User: The target is an N-acetyltransferase from Nocardioides.

Target sequence: MSEQVDVELDEARQRFVVTVDGVRAGYAGYELDGAVATLAVTVVDPAFGGRGLATRLADAAFEHARTSGWSVVPACSFMAAHVDKHPELADLVAR

Starting minibinder: MSPDLQALFEQFMKIMPDYEAAVIELAGDDVEPEASRRAIRKILEITKRMRALAATPEGRAILAKNGMTPEQGYDYFMKRGAELENQ

Predicted starting complex, target first:
Amino acid sequence: MSEQVDVELDEARQRFVVTVDGVRAGYAGYELDGAVATLAVTVVDPAFGGRGLATRLADAAFEHARTSGWSVVPACSFMAAHVDKHPELADLVAR
Amino acid sequence: MSPDLQALFEQFMKIMPDYEAAVIELAGDDVEPEASRRAIRKILEITKRMRALAATPEGRAILAKNGMTPEQGYDYFMKRGAELENQ
């Protein structure tokens, strides 16, 4: 039976939250300055490691950036590496 | 790890508890929105301090002797630090 993975945006707290079957498993925090979102930290609970959850957080963050007109600063190591692996995201990266 | 690289990593690890505390502040379900935003700003400020260690003339020299740029060194130290905290 596959697990249900969801990512939701908590705008008030400025974090994307990933859940697995309703259990919080990780998050990606950001700072928003106008239309520039700095992705500061990506954390997955080690108990949920190895399931691609950090990638799910990145996918959600960059999809939101595209639909909201944000440019992104990938300030944490995971997000910087994610952009390097996915050249189609380069047009969202702030200079 | 060479002695110079280990010493630089230990300086990096002295800052790590501040980083971890800010991450814990962010992690709570019940965290106040303003506290969450403040924790994110702390994380950004702390990572700036950690990156700065890799970017000093001494840090650059140590990292270069070990085949790393400052960014590679920062990434290496973050990964190594996370592994130690999970043991």

Model: All structures and binding outcomes here are computed predictions, and none has been measured.

User: The first candidate has I43L and D75Y. Binder Ile43 rests against target Val41, and binder Asp75 hydrogen-bonds to target Ser77. True or false: predicted binding falls below that of the starting design.

Model: True, it is predicted to bind less well, so the start remains the current lead. Leu43 still meets Val41, but Tyr75 leans on target Ala80 instead of bonding to Ser77, and binder Gly28 loses its backbone hydrogen bond to target Arg15. Either swap could be responsible.

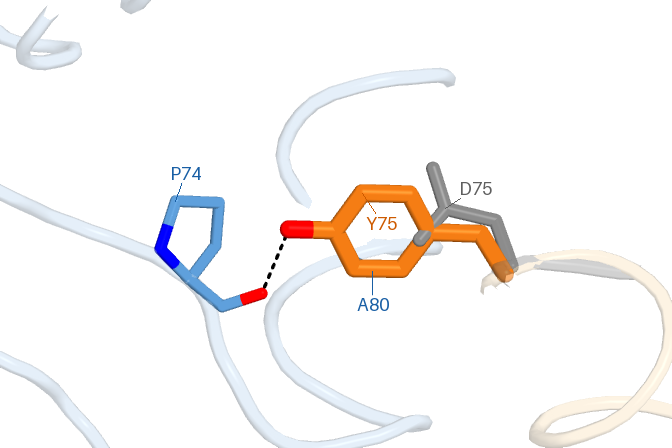
D75Y near target Pro74 and Ala80, with the old binder overlaid on the new pose, the old side chain gray, the new one orange and target residues blue. Each close-up shows one of several predicted models, with close polar atoms joined by dashes; a bond that most other predictions lack is treated as absent in the text.

User: In the binder's second helix, Ser36 touches target Arg13 and hydrogen-bonds to its backbone, while Ile40 lies across target Gln14, Gly29, Tyr30 and Glu31. Can a candidate with S36I and I40F out-bind the current lead?

Model: No, it falls far short in the prediction, with no reliable bound structure. Isoleucine lacks serine's hydroxyl, and both replacements are bulkier, so they may hold the helix off the target.

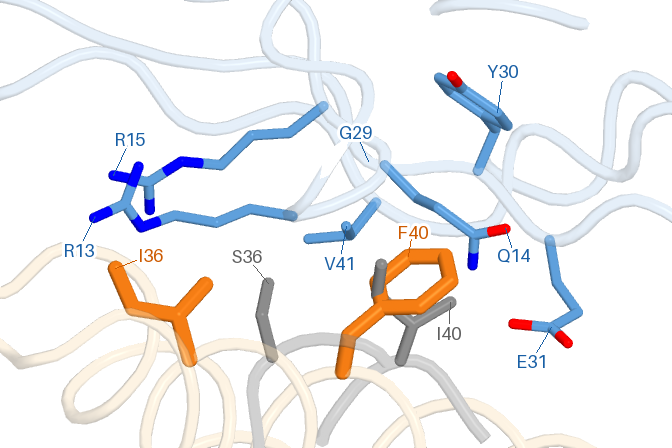
S36I and I40F beside target Arg13, Gln14, Gly29, Tyr30 and Glu31.

User: Binder Asp29, in a loop, forms a salt bridge with target Arg24. Binder Leu44 sits against target Glu31, Thr38 and Ala40. Should D29L with L44E go into affinity maturation?

Model: No, the pair seems to undermine predicted binding severely, and no convincing complex emerges. Leucine cannot form the salt bridge, and Glu44 would bring a negative charge next to Glu31, a plausible source of repulsion.

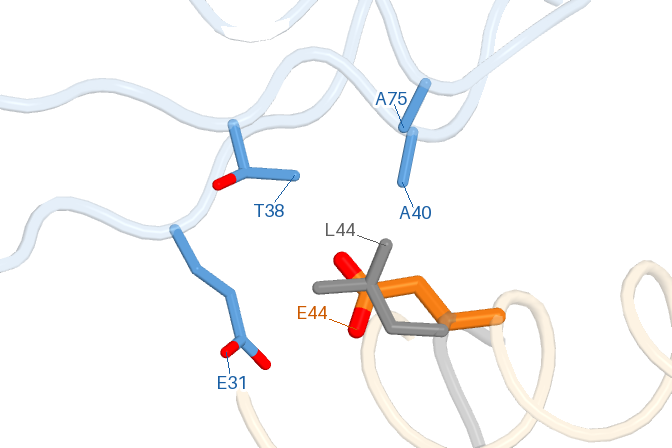
L44E with target Glu31, Thr38 and Ala40.

User: Binder Val23, in the first helix, only grazes target Tyr27, Val41 and Val43. By your best estimate, does V23L strengthen, weaken or preserve binding when paired with L44W, at the leucine facing Glu31, Thr38 and Ala40?

Model: It weakens it, by this estimate. Both new residues keep their old neighbors, while binder Gly28 loses its bond to target Arg15. Tryptophan's bulk may shift the binder, but the contacts don't settle the cause.

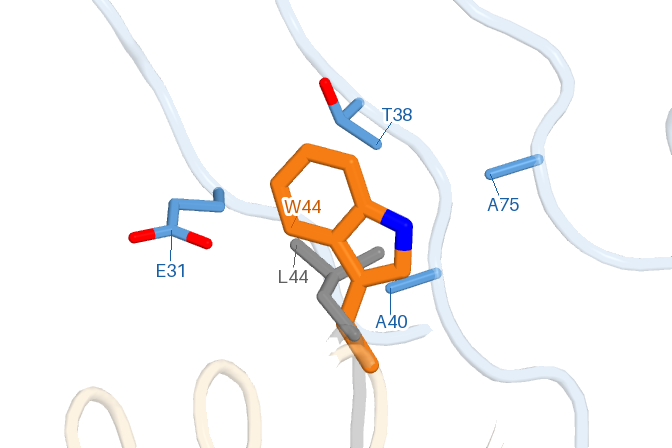
L44W with target Glu31, Thr38 and Ala40.

User: V23K changes the same lightly touching valine, and N86T changes a residue in the binder's fourth helix with no lasting target contact. Tag this candidate: better, worse or tie.

Model: A predicted tie, so the current lead stays. Lys23 lies against target Val41 and Val43 and makes a hydrogen bond involving backbone with Tyr27. Binder Ala27 gains one with target Arg24, and Thr86 stays clear. The added contacts bring no evident benefit.

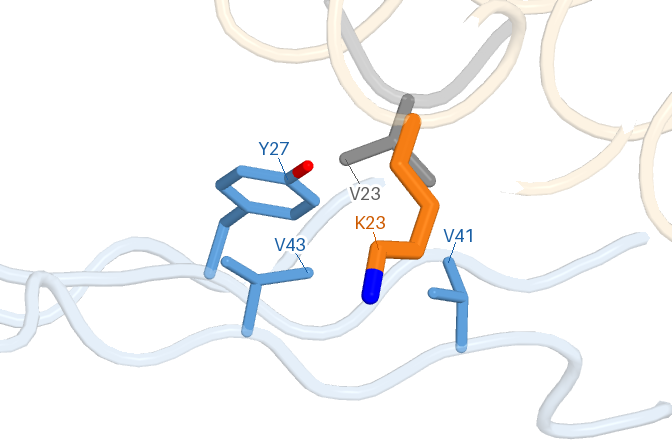
V23K with target Tyr27, Val41 and Val43.

User: Next are L26M and G28S. Binder Leu26 ends the first helix against target Tyr27, and both it and the loop residue Gly28 make backbone hydrogen bonds to target Arg15. True or false: this candidate no longer binds as well as the current lead.

Model: False, it is predicted to bind better, and it becomes the current lead. Both bonds to Arg15 survive, Met26 lies against Arg15 as well as Tyr27, and binder Ile43 picks up target Ala40. Flexible methionine may fit more closely, and serine may steady the loop, though neither swap is tested alone.

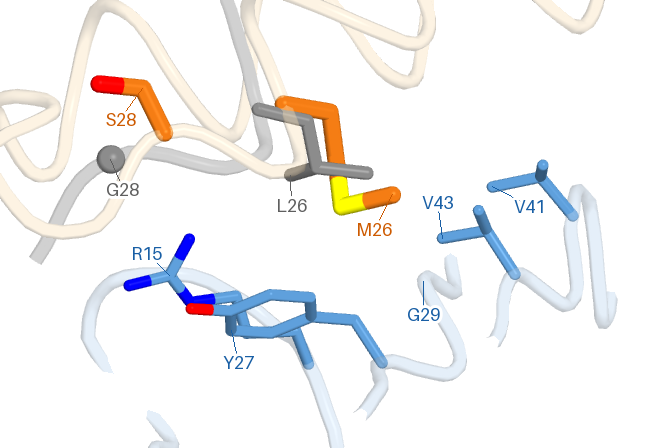
L26M and G28S near target Arg15 and Tyr27.

User: Binder Ile40 spans target Gln14, Gly29, Tyr30 and Glu31, and binder Arg51 hydrogen-bonds to the backbone of target Ala75. Can I40L with R51N out-bind the current lead?

Model: No, its predicted binding falls short. Leu40 keeps only Gln14 and Gly29, Asn51 has no lasting contact, and binder Asp75 loses its bond to target Ser77. Leucine's different branching may fit less well, and asparagine is probably too short to reach Ala75.

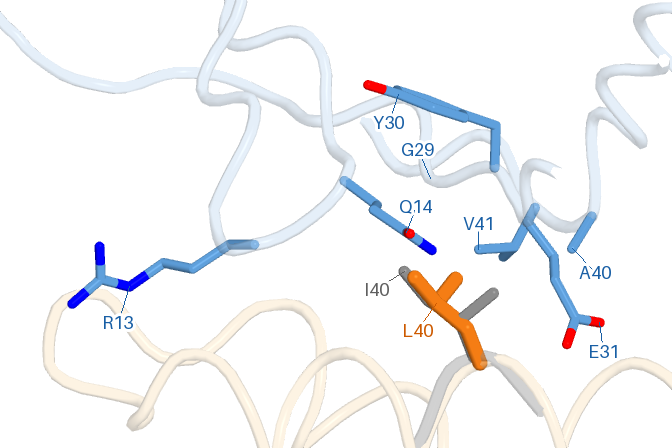
I40L with target Gln14, Gly29, Tyr30 and Glu31.

User: Binder Met26 touches target Arg15 and Tyr27, and binder Val31 makes a backbone hydrogen bond to target Arg13. Should M26F with V31T go into affinity maturation?

Model: It is optional, as predicted binding seems unaffected, and the current lead stays. Phe26 keeps methionine's contacts and extends to target Gly29, Val41 and Val43, while Thr31 keeps the Arg13 bond. There seems to be room for a ring at position 26, without a clear reward.

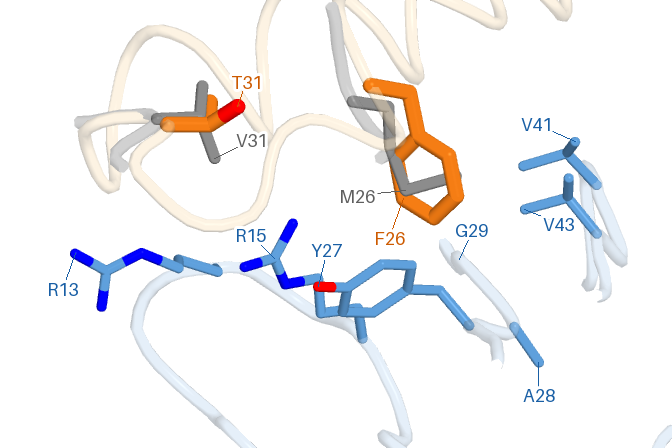
M26F and V31T among target Arg13, Arg15, Tyr27, Val41 and Val43.

User: Binder Pro33 opens the second helix against target Ala12 and Arg13. Binder Arg37 bonds to the Ala12 backbone and touches target Gln14. What is your estimate for P33G with R37E: stronger, weaker or preserved binding?

Model: Much weaker, by this estimate. Gly33 gains a backbone bond to Ala12, but proline's packing is gone and Glu37 only brushes Gln14. The binder's loop rearranges its bonds, with Ala27 and Asp29 gaining some and Ser28 losing Arg15, while Ser36 loses its bond to Arg13. Glycine may loosen the helix start, and glutamate cannot donate a hydrogen bond as arginine does.

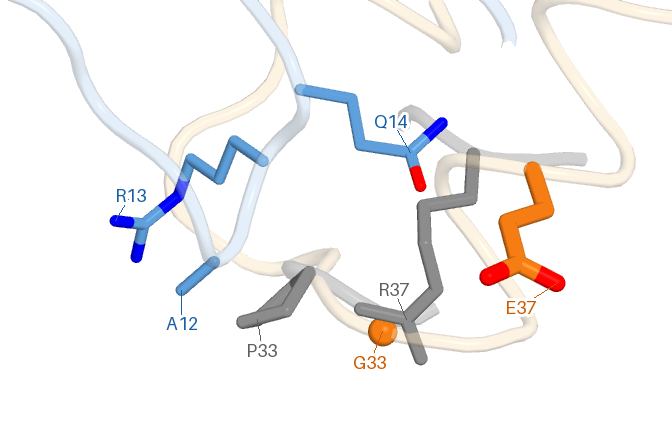
P33G and R37E with target Ala12, Arg13 and Gln14.

User: S36E replaces the serine bonded to the target's Arg13 backbone, and I40L the isoleucine spanning Gln14 and Gly29 to Glu31. Is that better, worse or a tie?

Model: Far worse in the prediction, with no dependable docking. I40L did less harm alongside R51N, which suggests that Glu36 adds trouble, perhaps by being too long for serine's place.

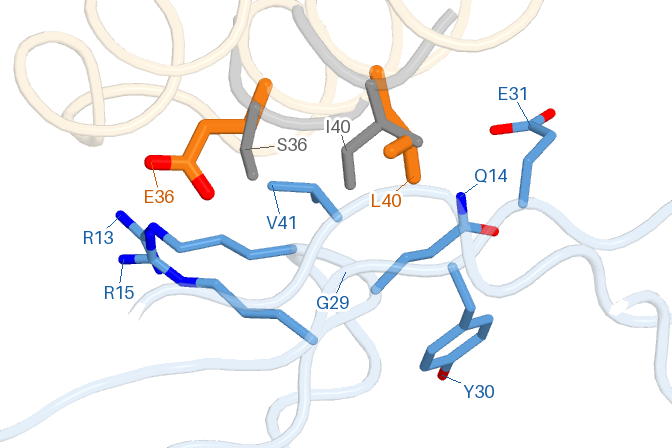
S36E and I40L near target Arg13, Gln14 and Glu31.

User: S36D and R37F replace the binder residues that bond to the backbones of target Arg13 and Ala12. True or false: this candidate no longer matches the current lead.

Model: True, it is predicted to bind far less well. Asp36 forms a salt bridge with Arg13, and Phe37 lies against Arg13 and Gln14, but both bonds to the target backbone vanish. Elsewhere some packing is lost, while binder Asp29 and Arg41 gain salt bridges to target Arg15 and Glu31. Charge pairing apparently cannot replace the original close fit.

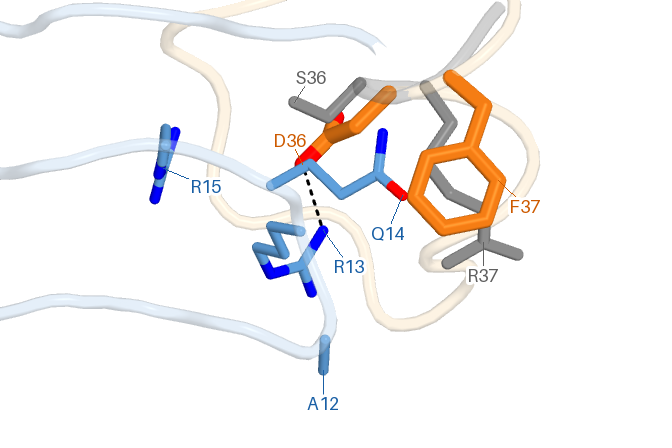
S36D and R37F with target Ala12, Arg13 and Gln14.

User: Can P33G with I40F out-bind the current lead? The proline rests on target Ala12 and Arg13, and the isoleucine on Gln14 and Gly29 to Glu31.

Model: No, it is predicted to fall far short, and no trustworthy complex forms. Each swap has already appeared in a much weaker candidate, so both are suspect: glycine for its floppiness, phenylalanine for its size.

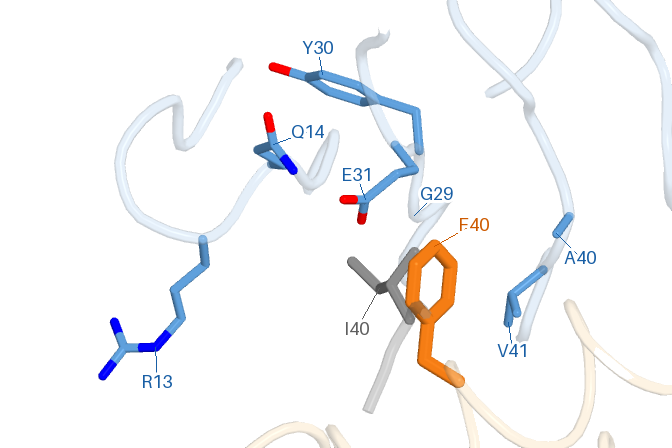
I40F with target Gln14, Gly29, Tyr30 and Glu31.

User: Binder Glu32 just brushes target Arg13, and binder Asp75 bonds to target Ser77. Do E32Q and D75N belong in affinity maturation?

Model: They are optional, since predicted binding hardly changes, and the current lead stays. Gln32 still brushes Arg13, and Asn75 only skims Ser77. Neither negative charge looks essential, nor does the Ser77 bond.

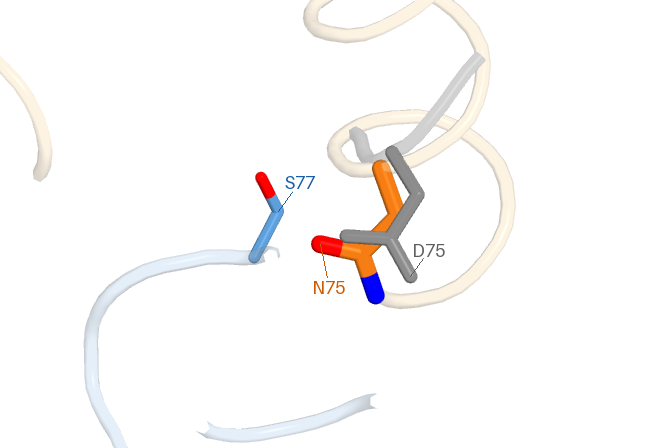
D75N beside target Ser77.

User: In the current lead, binder Ala27 touches target Tyr27, while binder Asp29 bonds to that tyrosine and rests on target Arg24. Would you estimate that A27V with D29M strengthens, weakens or preserves binding?

Model: It preserves it, by this estimate, so neither swap is kept. Val27 stays against Tyr27 and adds a backbone hydrogen bond, while Met29 keeps only the Arg24 contact. Position 29 seems not to need an acid, which makes L44E the likelier culprit in the earlier pairing with D29L.

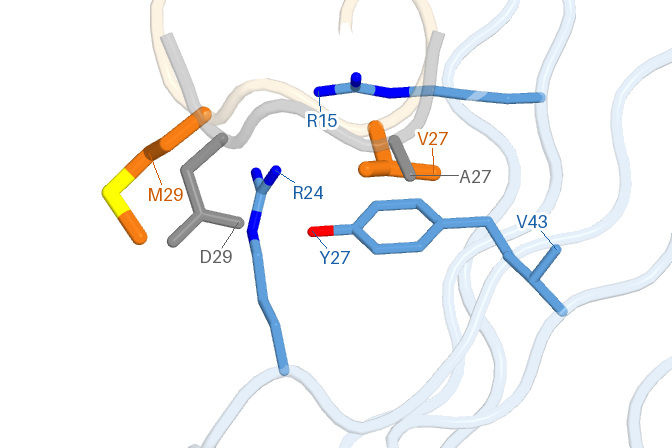
A27V and D29M near target Arg24 and Tyr27.

User: A27G trims the alanine touching target Tyr27, and I40R replaces the isoleucine lying over target Gly29 and its neighbors. Which tag applies: better, worse or tie?

Model: Worse, by a large predicted margin, with no credible binding arrangement. Long, charged arginine probably suits isoleucine's snug site poorly, even with target Glu31 nearby. Glycine may also destabilize the end of the first helix.

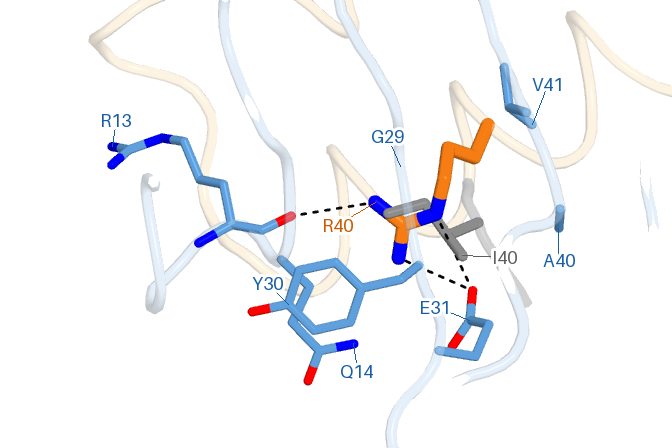
I40R with target Gln14, Gly29, Tyr30 and Glu31.

User: I46T is in the binder's second helix and E85A in its fourth, and neither old residue keeps contact with the target. True or false: this candidate binds less well than the current lead.

Model: False, it is predicted to bind better, and it takes over as the current lead. Thr46 and Ala85 make no lasting target contact either, so the contacts don't explain the gain. An effect on the binder's own fold is possible.

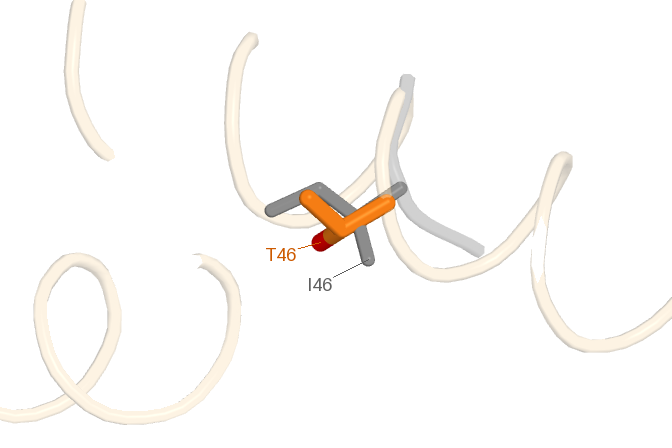
I46T, with no target residue close enough to be drawn.

User: Binder Arg41 grazes target Glu31, and binder Ile43 sits against target Ala40 and Val41. Can R41E with I43E out-bind the current lead?

Model: No, predicted binding falls far short, without a reliable pose. Glu41 may repel Glu31, and Glu43 would press a charge against a nonpolar patch. Either could account for the loss.

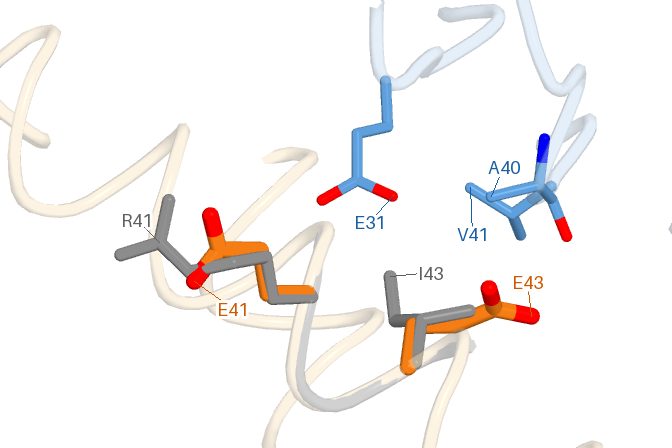
R41E and I43E with target Glu31, Ala40 and Val41.

User: Binder Ala27 touches target Tyr27, and binder Ala54 has no regular target contact. Should A27M with A54L go into affinity maturation?

Model: It is optional: predicted binding is about the same, and the current lead stays. Met27 keeps Tyr27, adds a backbone bond to it and reaches target Val43, while Leu54 stays clear. Binder Val23 loses target Val41, and binder Asp29 loses backbone bonds to target Arg15 and Arg24, so gains and losses may cancel.

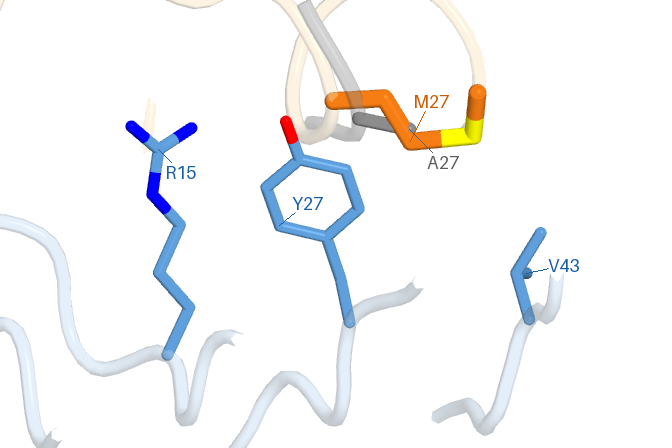
A27M with target Arg15, Tyr27 and Val43.

User: Which design is best overall?

Model: The one carrying L26M, G28S, I46T and E85A. It is predicted to bind far better than the start, with a confidently modelled interface.

Final sequence: MSPDLQALFEQFMKIMPDYEAAVIEMASDDVEPEASRRAIRKILETTKRMRALAATPEGRAILAKNGMTPEQGYDYFMKRGAELANQ

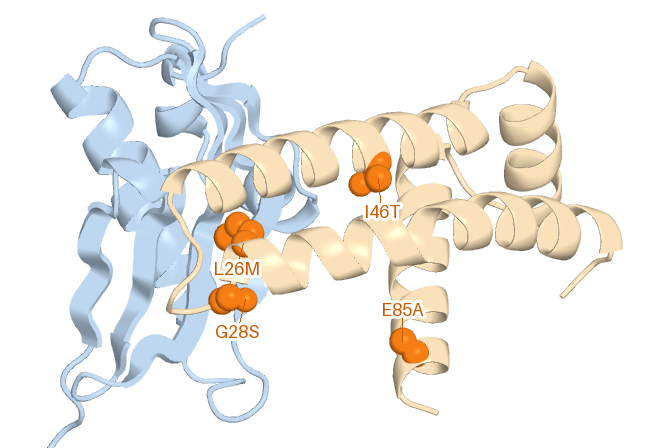
The whole final complex, with the target pale blue, the binder pale orange and side chains that differ from the start as orange spheres.

User: What does this target want from a binder?

Model: The predictions favor keeping the contact face of the binder's second helix, though paired swaps leave each position's role an inference. That means rigid Pro33 against target Ala12 and Arg13, with small Ser36 and long Arg37 bonding to the target backbone there. It also means medium-sized nonpolar side chains: Ile40 over target Gln14 and Gly29 to Glu31, Ile43 on Ala40 and Val41, and Leu44 by Glu31, Thr38 and Ala40. Arg51, which reaches the target's Ala75 backbone, also seems worth keeping.

Around the binder's first loop, the predictions favor methionine or phenylalanine at 26 against target Arg15 and Tyr27, together with Ser28 and the backbone bonds to Arg15 and Arg13. Binder positions 23, 27, 29, 31, 32 and 75 accept some substitutions, but extra contacts alone bring no clear gain. Thr46 and Ala85 are favored as a pair, for reasons unknown.

The predictions argue against larger or acidic residues at binder position 36, glycine at 33, replacing Arg37 or Ile40, acids at 41, 43 or 44, and tryptophan at 44.